Mutating a nanobody against a DUF1904 protein

The target is a DUF1904 domain-containing protein from Williamsoniiplasma, possibly one domain of it: MPTITISGIERKRMEDLYQEIDHISEMVNVHPTKLIFLFANDEVFSIEKTIYIQVEWKQRTDKEEIFAKYLKEFFKDDGDTVSVFFTDVNDKLFVNGRRMK

The starting nanobody, numbered sequentially along its chain: QVQLVESGGGLVQAGGSLRLSCAASGSIISGNTVGWYRQAPGKQREVVATSFRRGSKFYADSVKGRFTISRDNDKNTVDLQMNNLKPEDTADYYCRAGVNVGGGRSQGYWGQGTQVTVSS

A model of the two together, with the target as the first chain:
């Protein structure tokens, strides 16, 4: 269940990105119901105005570059830099008390 | 109800050009993100180009500099100009629109596809 956390954007821009969920689903080969977007509702302090994105998913090495480039193009006018960090998750996710595979 | 129809596919020699067109029923192109995808035999479908509703564009690295996506909201069309075509561009090409259906969700609509074959 991929989770995308975004810092350094306005809420409206997260809402705009969420409207692209079906396009993102096709790009990364993940059913839309498995994608979770977290609006961090904070500010990023950095010399360059940075949009910071953390993607937590089971490893999808073949999708990392295209998704990072998609996010860069989507947010290119929202900041100076779009940083995307991918983290591989383990099998310790539980949903409603049940371990997910 | 919502219908997308691709056209412009065909057989072309390597180095040649084709222009694909996606025509939509209603005003579905205006205000929505529209993309072109392709699927070669035995391969997963991949995004080729995206025209975002705010006007920015995305291109896959394999086509950047050679393909150009453009939209005409008045004609309710989205075109893909494909230049300097290569045999690896051979695929079925599909137009897709994401249309908001409320609740923070969008519904994807696909065209039937148009075949592009690039011969060496």
């Amino acid at each position: 269940m991929p989770t995308i956390t975004i810092s350094g954007i306005e809420r409206k821009r997260m809402e705009d990105l969420y409207q692209e969920i079906d396009h993102i689903s096709e790009m990364v080969n993940v059913h839309p119901t498995k994608l979770i977007f977290l609006f961090a509702n904070d500010e990023v302090f950095s010399i360059e105005k940075t949009i910071y994105i953390q993607v937590e998913w089971k490893q999808r090495t073949d999708k990392e570059e295209i998704f990072a480039k998609y996010l860069k193009e989507f947010f290119k006018d929202d900041g100076d830099t779009v940083s995307v960090f991918f983290t591989d998750v383990n099998d310790k996710l539980f949903v409603n008390g049940r371990r997910m595979k | 109800q919502v219908q997308l129809v691709e056209s412009g596919g065909g057989l072309v020699q390597a180095g040649g050009s084709l222009r694909l067109s996606c025509a939509a029923s209603g005003s579905i192109i205006s205000g929505n993100t529209v993309g072109w995808y392709r699927q070669a035999p035995g391969k997963q479908r991949e995004v080729v180009a995206t025209s975002f509703r705010r006007g920015s564009k995305f291109y896959a690295d394999s086509v950047k500099g050679r393909f150009t996506i453009s939209r005409d909201n008045d004609k309710n069309t989205v075109d893909l100009q494909m230049n300097n075509l290569k045999p690896e561009d051979t695929a079925d090409y599909y137009c897709r629109a994401g249309v908001n259906v409320g609740g923070g969700r969008s519904q994807g609509y696909w065209g039937q596809g148009t075949q592009v074959t690039v011969s060496s």

All structures and effects on binding described here come from a prediction model, not from laboratory measurement.

What happens when the nanobody takes S106→D and G108→K in CDR3? The variant is less likely to bind, by the model. The mutations put opposite charges into the loop, but neither the start nor the variant is placed on the target with confidence, so contacts cannot explain the drop. The start remains the working design.

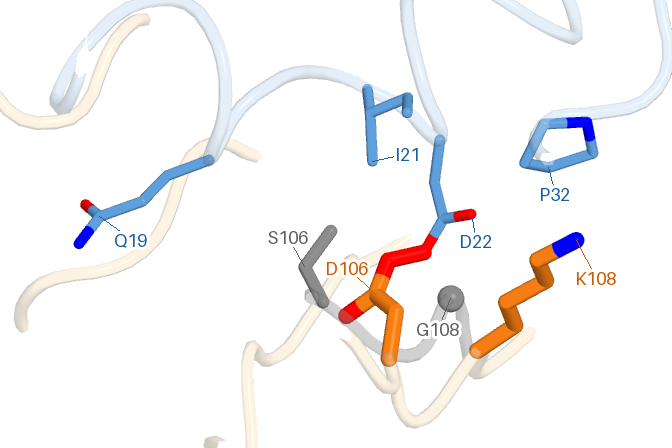
S106→D and G108→K near target Q19, I21, D22 and P32, with old side chains in gray, new ones in orange and target residues in blue. Dashes in these pictures mark polar contacts in a single prediction; the description keeps to bonds found in a majority of the models.

How does G98→E, also in CDR3, fare? It is inferior by the score and is dropped. A flexible glycine gives way to an acidic side chain, with no dependable pose before or after to show what it meets.

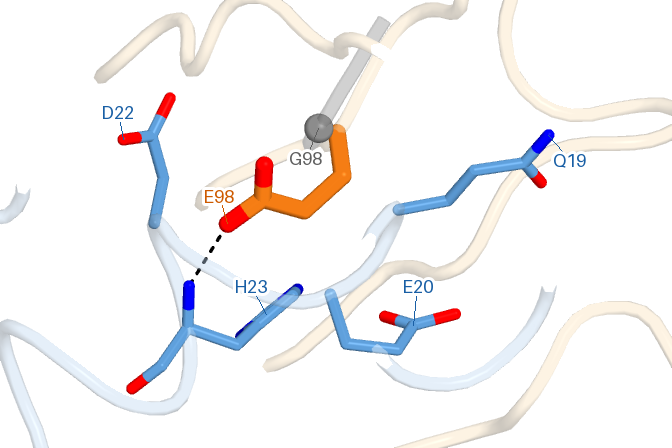
G98→E with target Q19, E20, D22 and H23.

What about K57→N in CDR2? The score is essentially unchanged. Trading a positive charge for a neutral amide leaves the placement as uncertain as before, and the working design keeps its lysine.

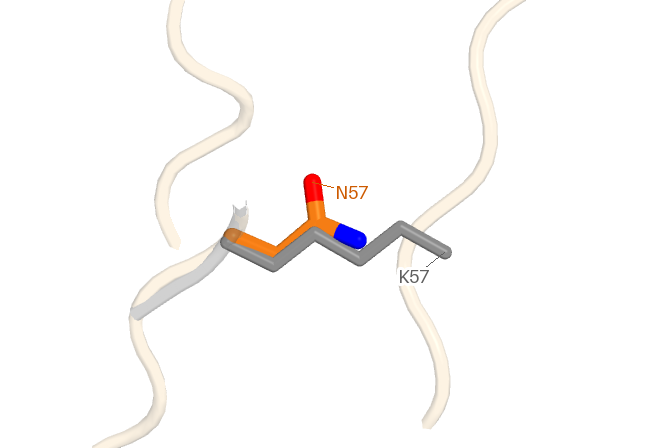
K57→N, with no target residue close enough to draw.

What comes of F52→Y in CDR2 together with S106→Y in CDR3? The model rates the pair less likely to bind. One mutation adds a hydroxyl to a ring and the other adds a whole ring. With no reliable pose, their effects cannot be separated, and neither is kept.

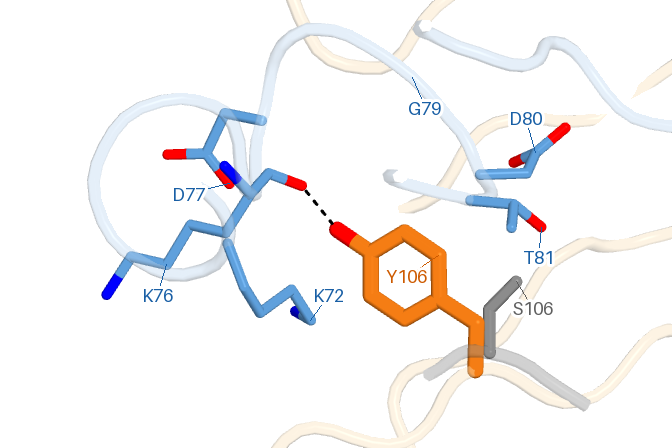
S106→Y, with the old binder laid onto the new pose, near target K72, K76, D77 and D80.

How does CDR2 respond to T50→R? By the score, the result is inferior, so threonine stays. Arginine is much longer and carries a charge, but the unsettled complex does not reveal whether either property is responsible.

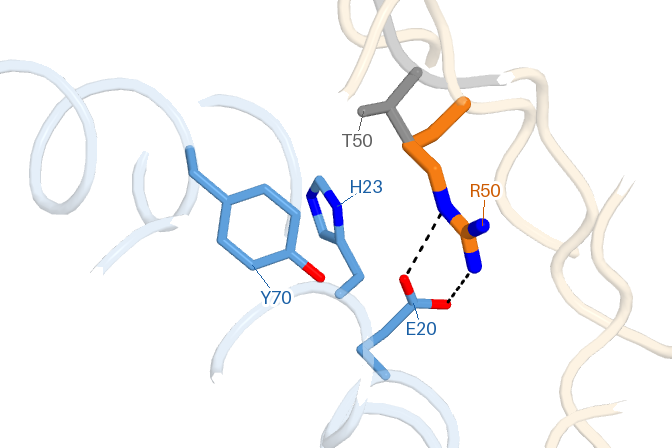
T50→R with target E20, H23 and Y70.

And F58→L, in the same loop? Binding becomes less likely, by the model, and the mutation is discarded. Leucine is still hydrophobic but lacks the broad, flat ring. That might matter, although there are no trustworthy contacts to confirm it.

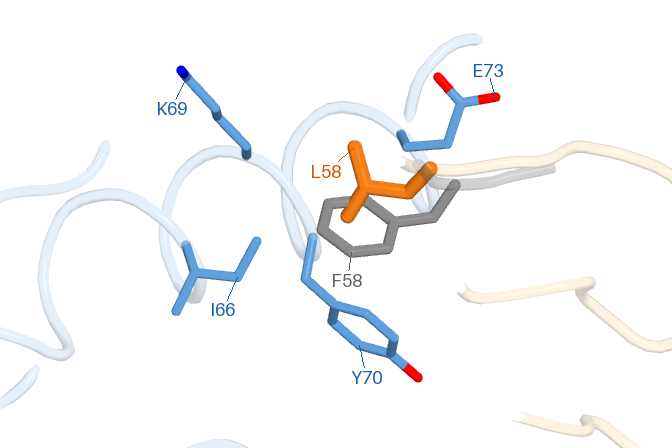
F58→L with target I66, K69, Y70 and E73.

What does G35→R do in CDR1? It too is inferior by the score. A large charged group may be hard to fit where there was no side chain, but the pose is still uncertain. The working design is unchanged.

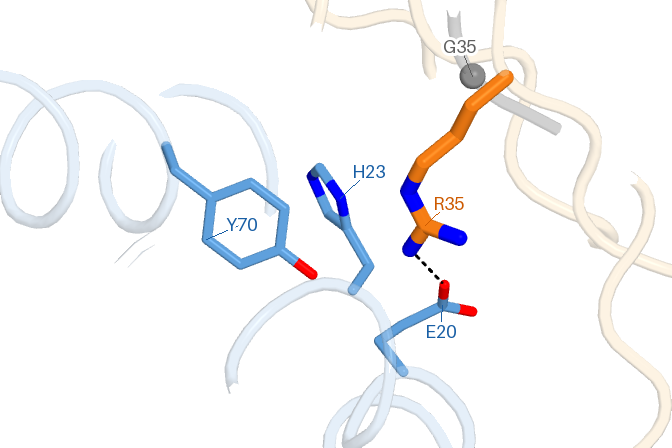
G35→R with target E20, H23 and Y70.

How do F58→I in CDR2 and R96→Y in CDR3 perform together? The model finds this variant less likely to bind, and it is set aside. Both replacements of the ring at binder position 58 accompany a decline, though here the tyrosine could be the cause. No clear interface emerges to decide it.

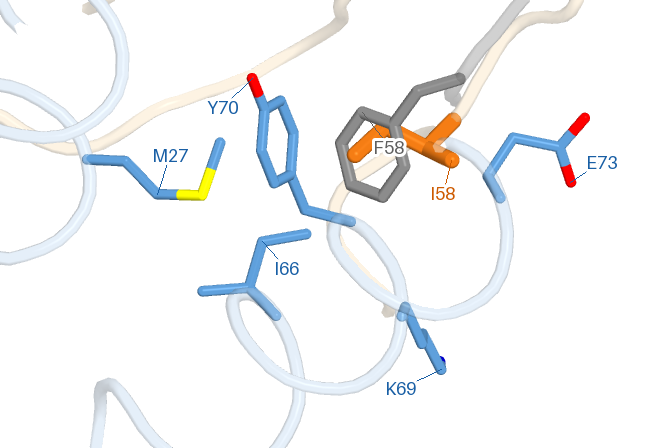
F58→I with target M27, I66, K69, Y70 and E73.

What follows from R96→Q and G98→L in CDR3? The pair is superior by the score and becomes the working design. The nanobody now has a credible pose: its Q96 hydrogen-bonds to and rests against target H23, while its L98 lies against target E20 and H23.

Those two target residues are about one helical turn apart. Glutamine offers the histidine a neutral polar partner, and leucine plausibly covers the ring and the glutamate's carbon stem, a job less suited to the charged residue tried earlier at 98. Because the mutations arrive together, neither earns the credit alone.

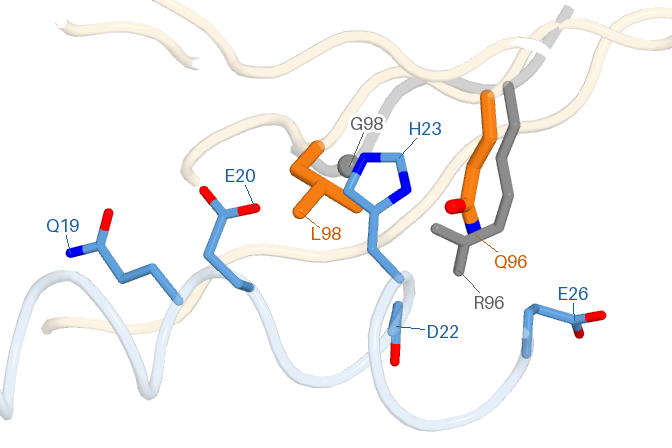
R96→Q and G98→L with target Q19, E20, D22, H23 and E26.

From this design, what is the effect of T50→G in CDR2? The variant is far less likely to bind, by the model, and is rejected. The threonine only grazes target Y70, yet without it the pose becomes unreliable. So light a contact hardly explains the loss. Since arginine also fared poorly here, a compact side chain may help support the nanobody's own shape.

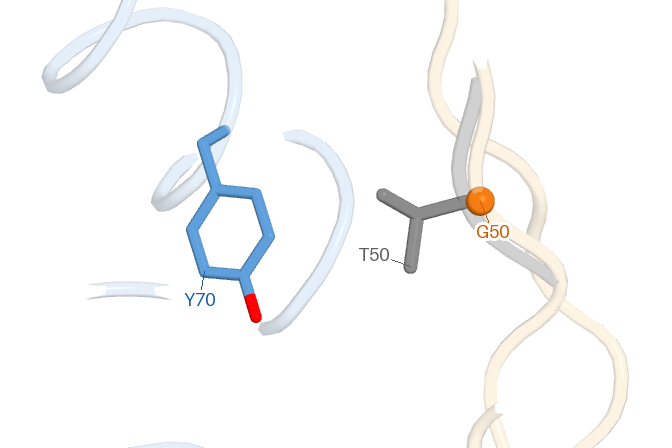
T50→G laid onto the earlier design's pose, beside target Y70.

What about R54→E in CDR2 with L98→S in CDR3? The score marks the pair as far inferior, and neither carries forward. Binder R54 had formed a salt bridge with target D16 and leaned on target R13 despite their like charges, while binder L98 covered target E20 and H23. The variant has no dependable pose. Reversing the charge near D16, shrinking the leucine, or both could be responsible.

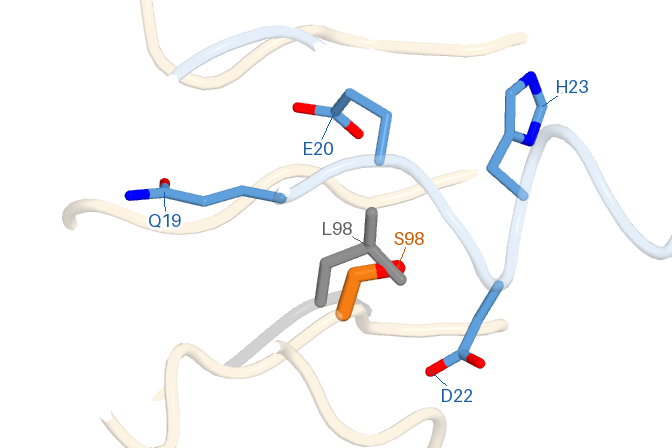
L98→S with target Q19, E20, D22 and H23.

How does L98→Y do on its own? By the model, binding is much less likely, so leucine stays. Its fit against target E20 and H23 gives way to an uncertain placement. Tyrosine may be too long and rigid for the space. Taken with the glycine, glutamate and serine variants, this suggests a preference for a medium-sized nonpolar side chain.

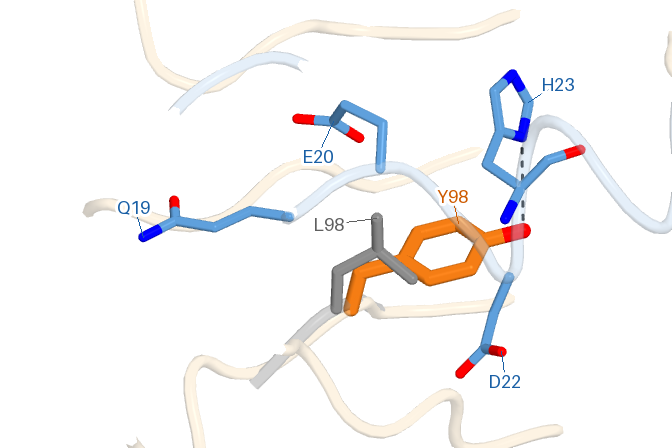
L98→Y with target Q19, E20, D22 and H23.

What does G104→L change in CDR3? It makes the nanobody more likely to bind, by the model, and joins the working design. The glycine only brushed target Q19, whereas the leucine settles against target E15 and Y18. An aromatic ring and a glutamate's stem offer nonpolar surface, so the gain probably comes from extending the interface along this helix. Binder S106 also shifts its hydrogen bond from the side chain of target Q19 to its backbone.

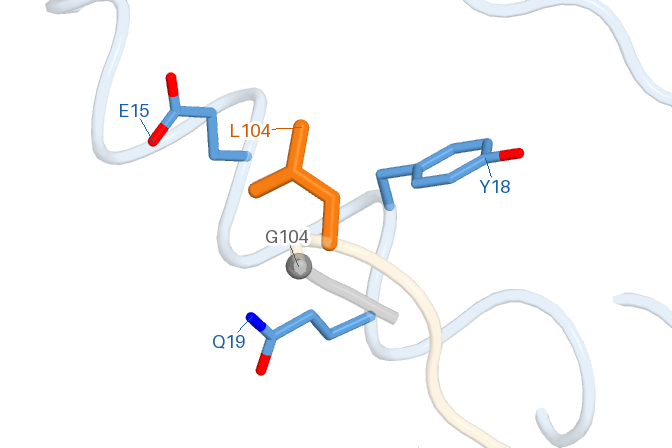
G104→L with target E15, Y18 and Q19.

What happens with F52→R in CDR2 and S106→G in CDR3? The combination is far inferior by the score and is not kept. Binder F52 had nestled among target E20, Y70, E73 and F74, and binder S106 had rested on target Q19 and bonded to its backbone. With both replaced, the model can no longer place the nanobody confidently, and either loss could contribute.

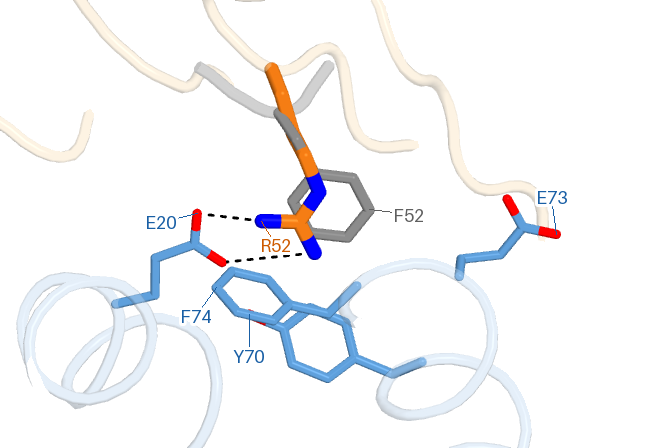
F52→R with target E20, Y70, E73 and F74.

And if F52→R is paired with Q107→M in CDR3? The model again finds binding far less likely, with no reliable pose, and the working design stands. Binder Q107 had only skimmed target D22, so suspicion falls on the mutation these two rounds share, though it is never tested alone. Despite the nearby glutamates, target Y70 and F74 seem to suit a nonpolar ring better than a charge.

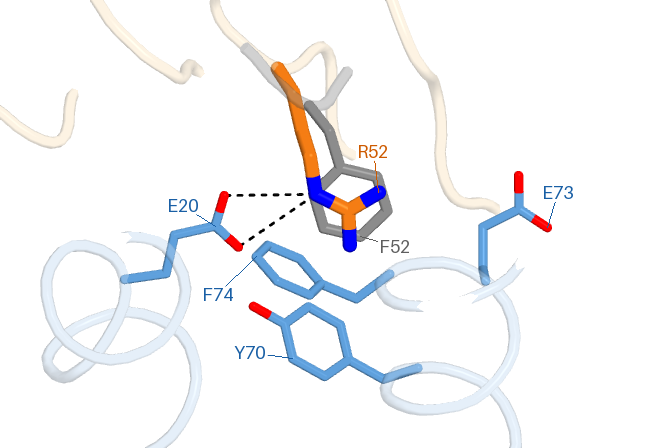
F52→R, from the pairing with Q107→M, with target E20, Y70, E73 and F74.

What does T33→S do in CDR1? It is far superior by the score and is adopted. The threonine hydrogen-bonded to target E20 and pressed against it. Serine keeps that bond, gives up the packing and adds a hydrogen bond to target H23.

The neighbours adjust too. Binder T50 gives up a hydrogen bond and packing that it had by now made with target H23, and settles on target Y70. Binder F58 gains contact with target M27, and binder Q96 regains its bond to H23. Removing one methyl group may relieve crowding and let the surfaces seat more closely.

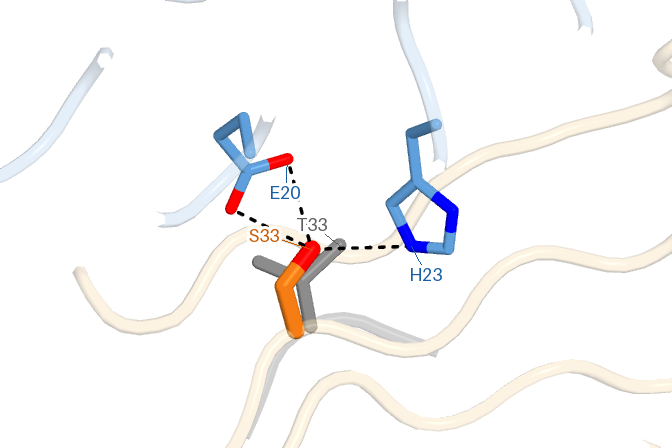
T33→S with target E20 and H23.

The best design overall carries T33→S, R96→Q, G98→L and G104→L. It has a confident predicted interface and is far more likely to bind than the start, by the model: QVQLVESGGGLVQAGGSLRLSCAASGSIISGNSVGWYRQAPGKQREVVATSFRRGSKFYADSVKGRFTISRDNDKNTVDLQMNNLKPEDTADYYCQALVNVGGLRSQGYWGQGTQVTVSS

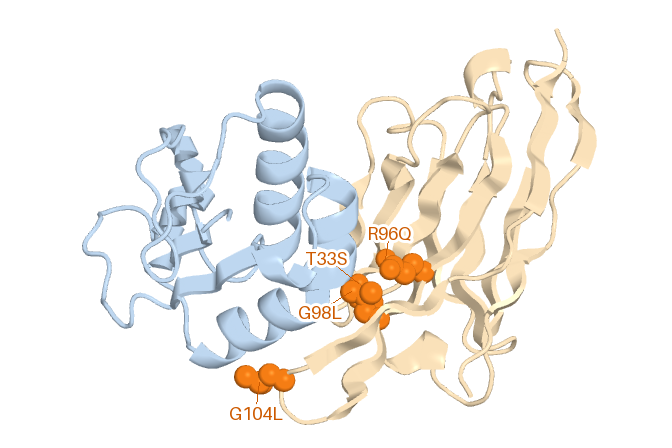
The whole final complex, with the target in pale blue, the binder in pale orange and the side chains that differ from the start as orange spheres.

So what does this target want from a binder? The predictions favor a close fit around target E20 and H23, with a small hydroxyl side chain at binder position 33, a neutral amide at 96 and leucine at 98. Binder Y37 and the backbone of G35 also hydrogen-bond to that histidine. Along the same helix, they favor leucine at binder 104 against target E15 and Y18, with binder S106 on target Q19.

The modelled interface also rests on aromatic rings: binder F52 against target Y70 and F74, and binder F58 against target M27, I66 and Y70, with a compact T50 alongside. Around these lie salt bridges from binder R53 to target D16, binder R45 to target E26 and binder D61 to target K69, none of them tested by mutation.

The predictions argue against arginine at binder 35 or 50, glycine at 50, glutamate or tyrosine at 98, and leucine at 58. Arginine at 52, glutamate at 54 and serine at 98 also look unfavorable, though each is seen only alongside another mutation.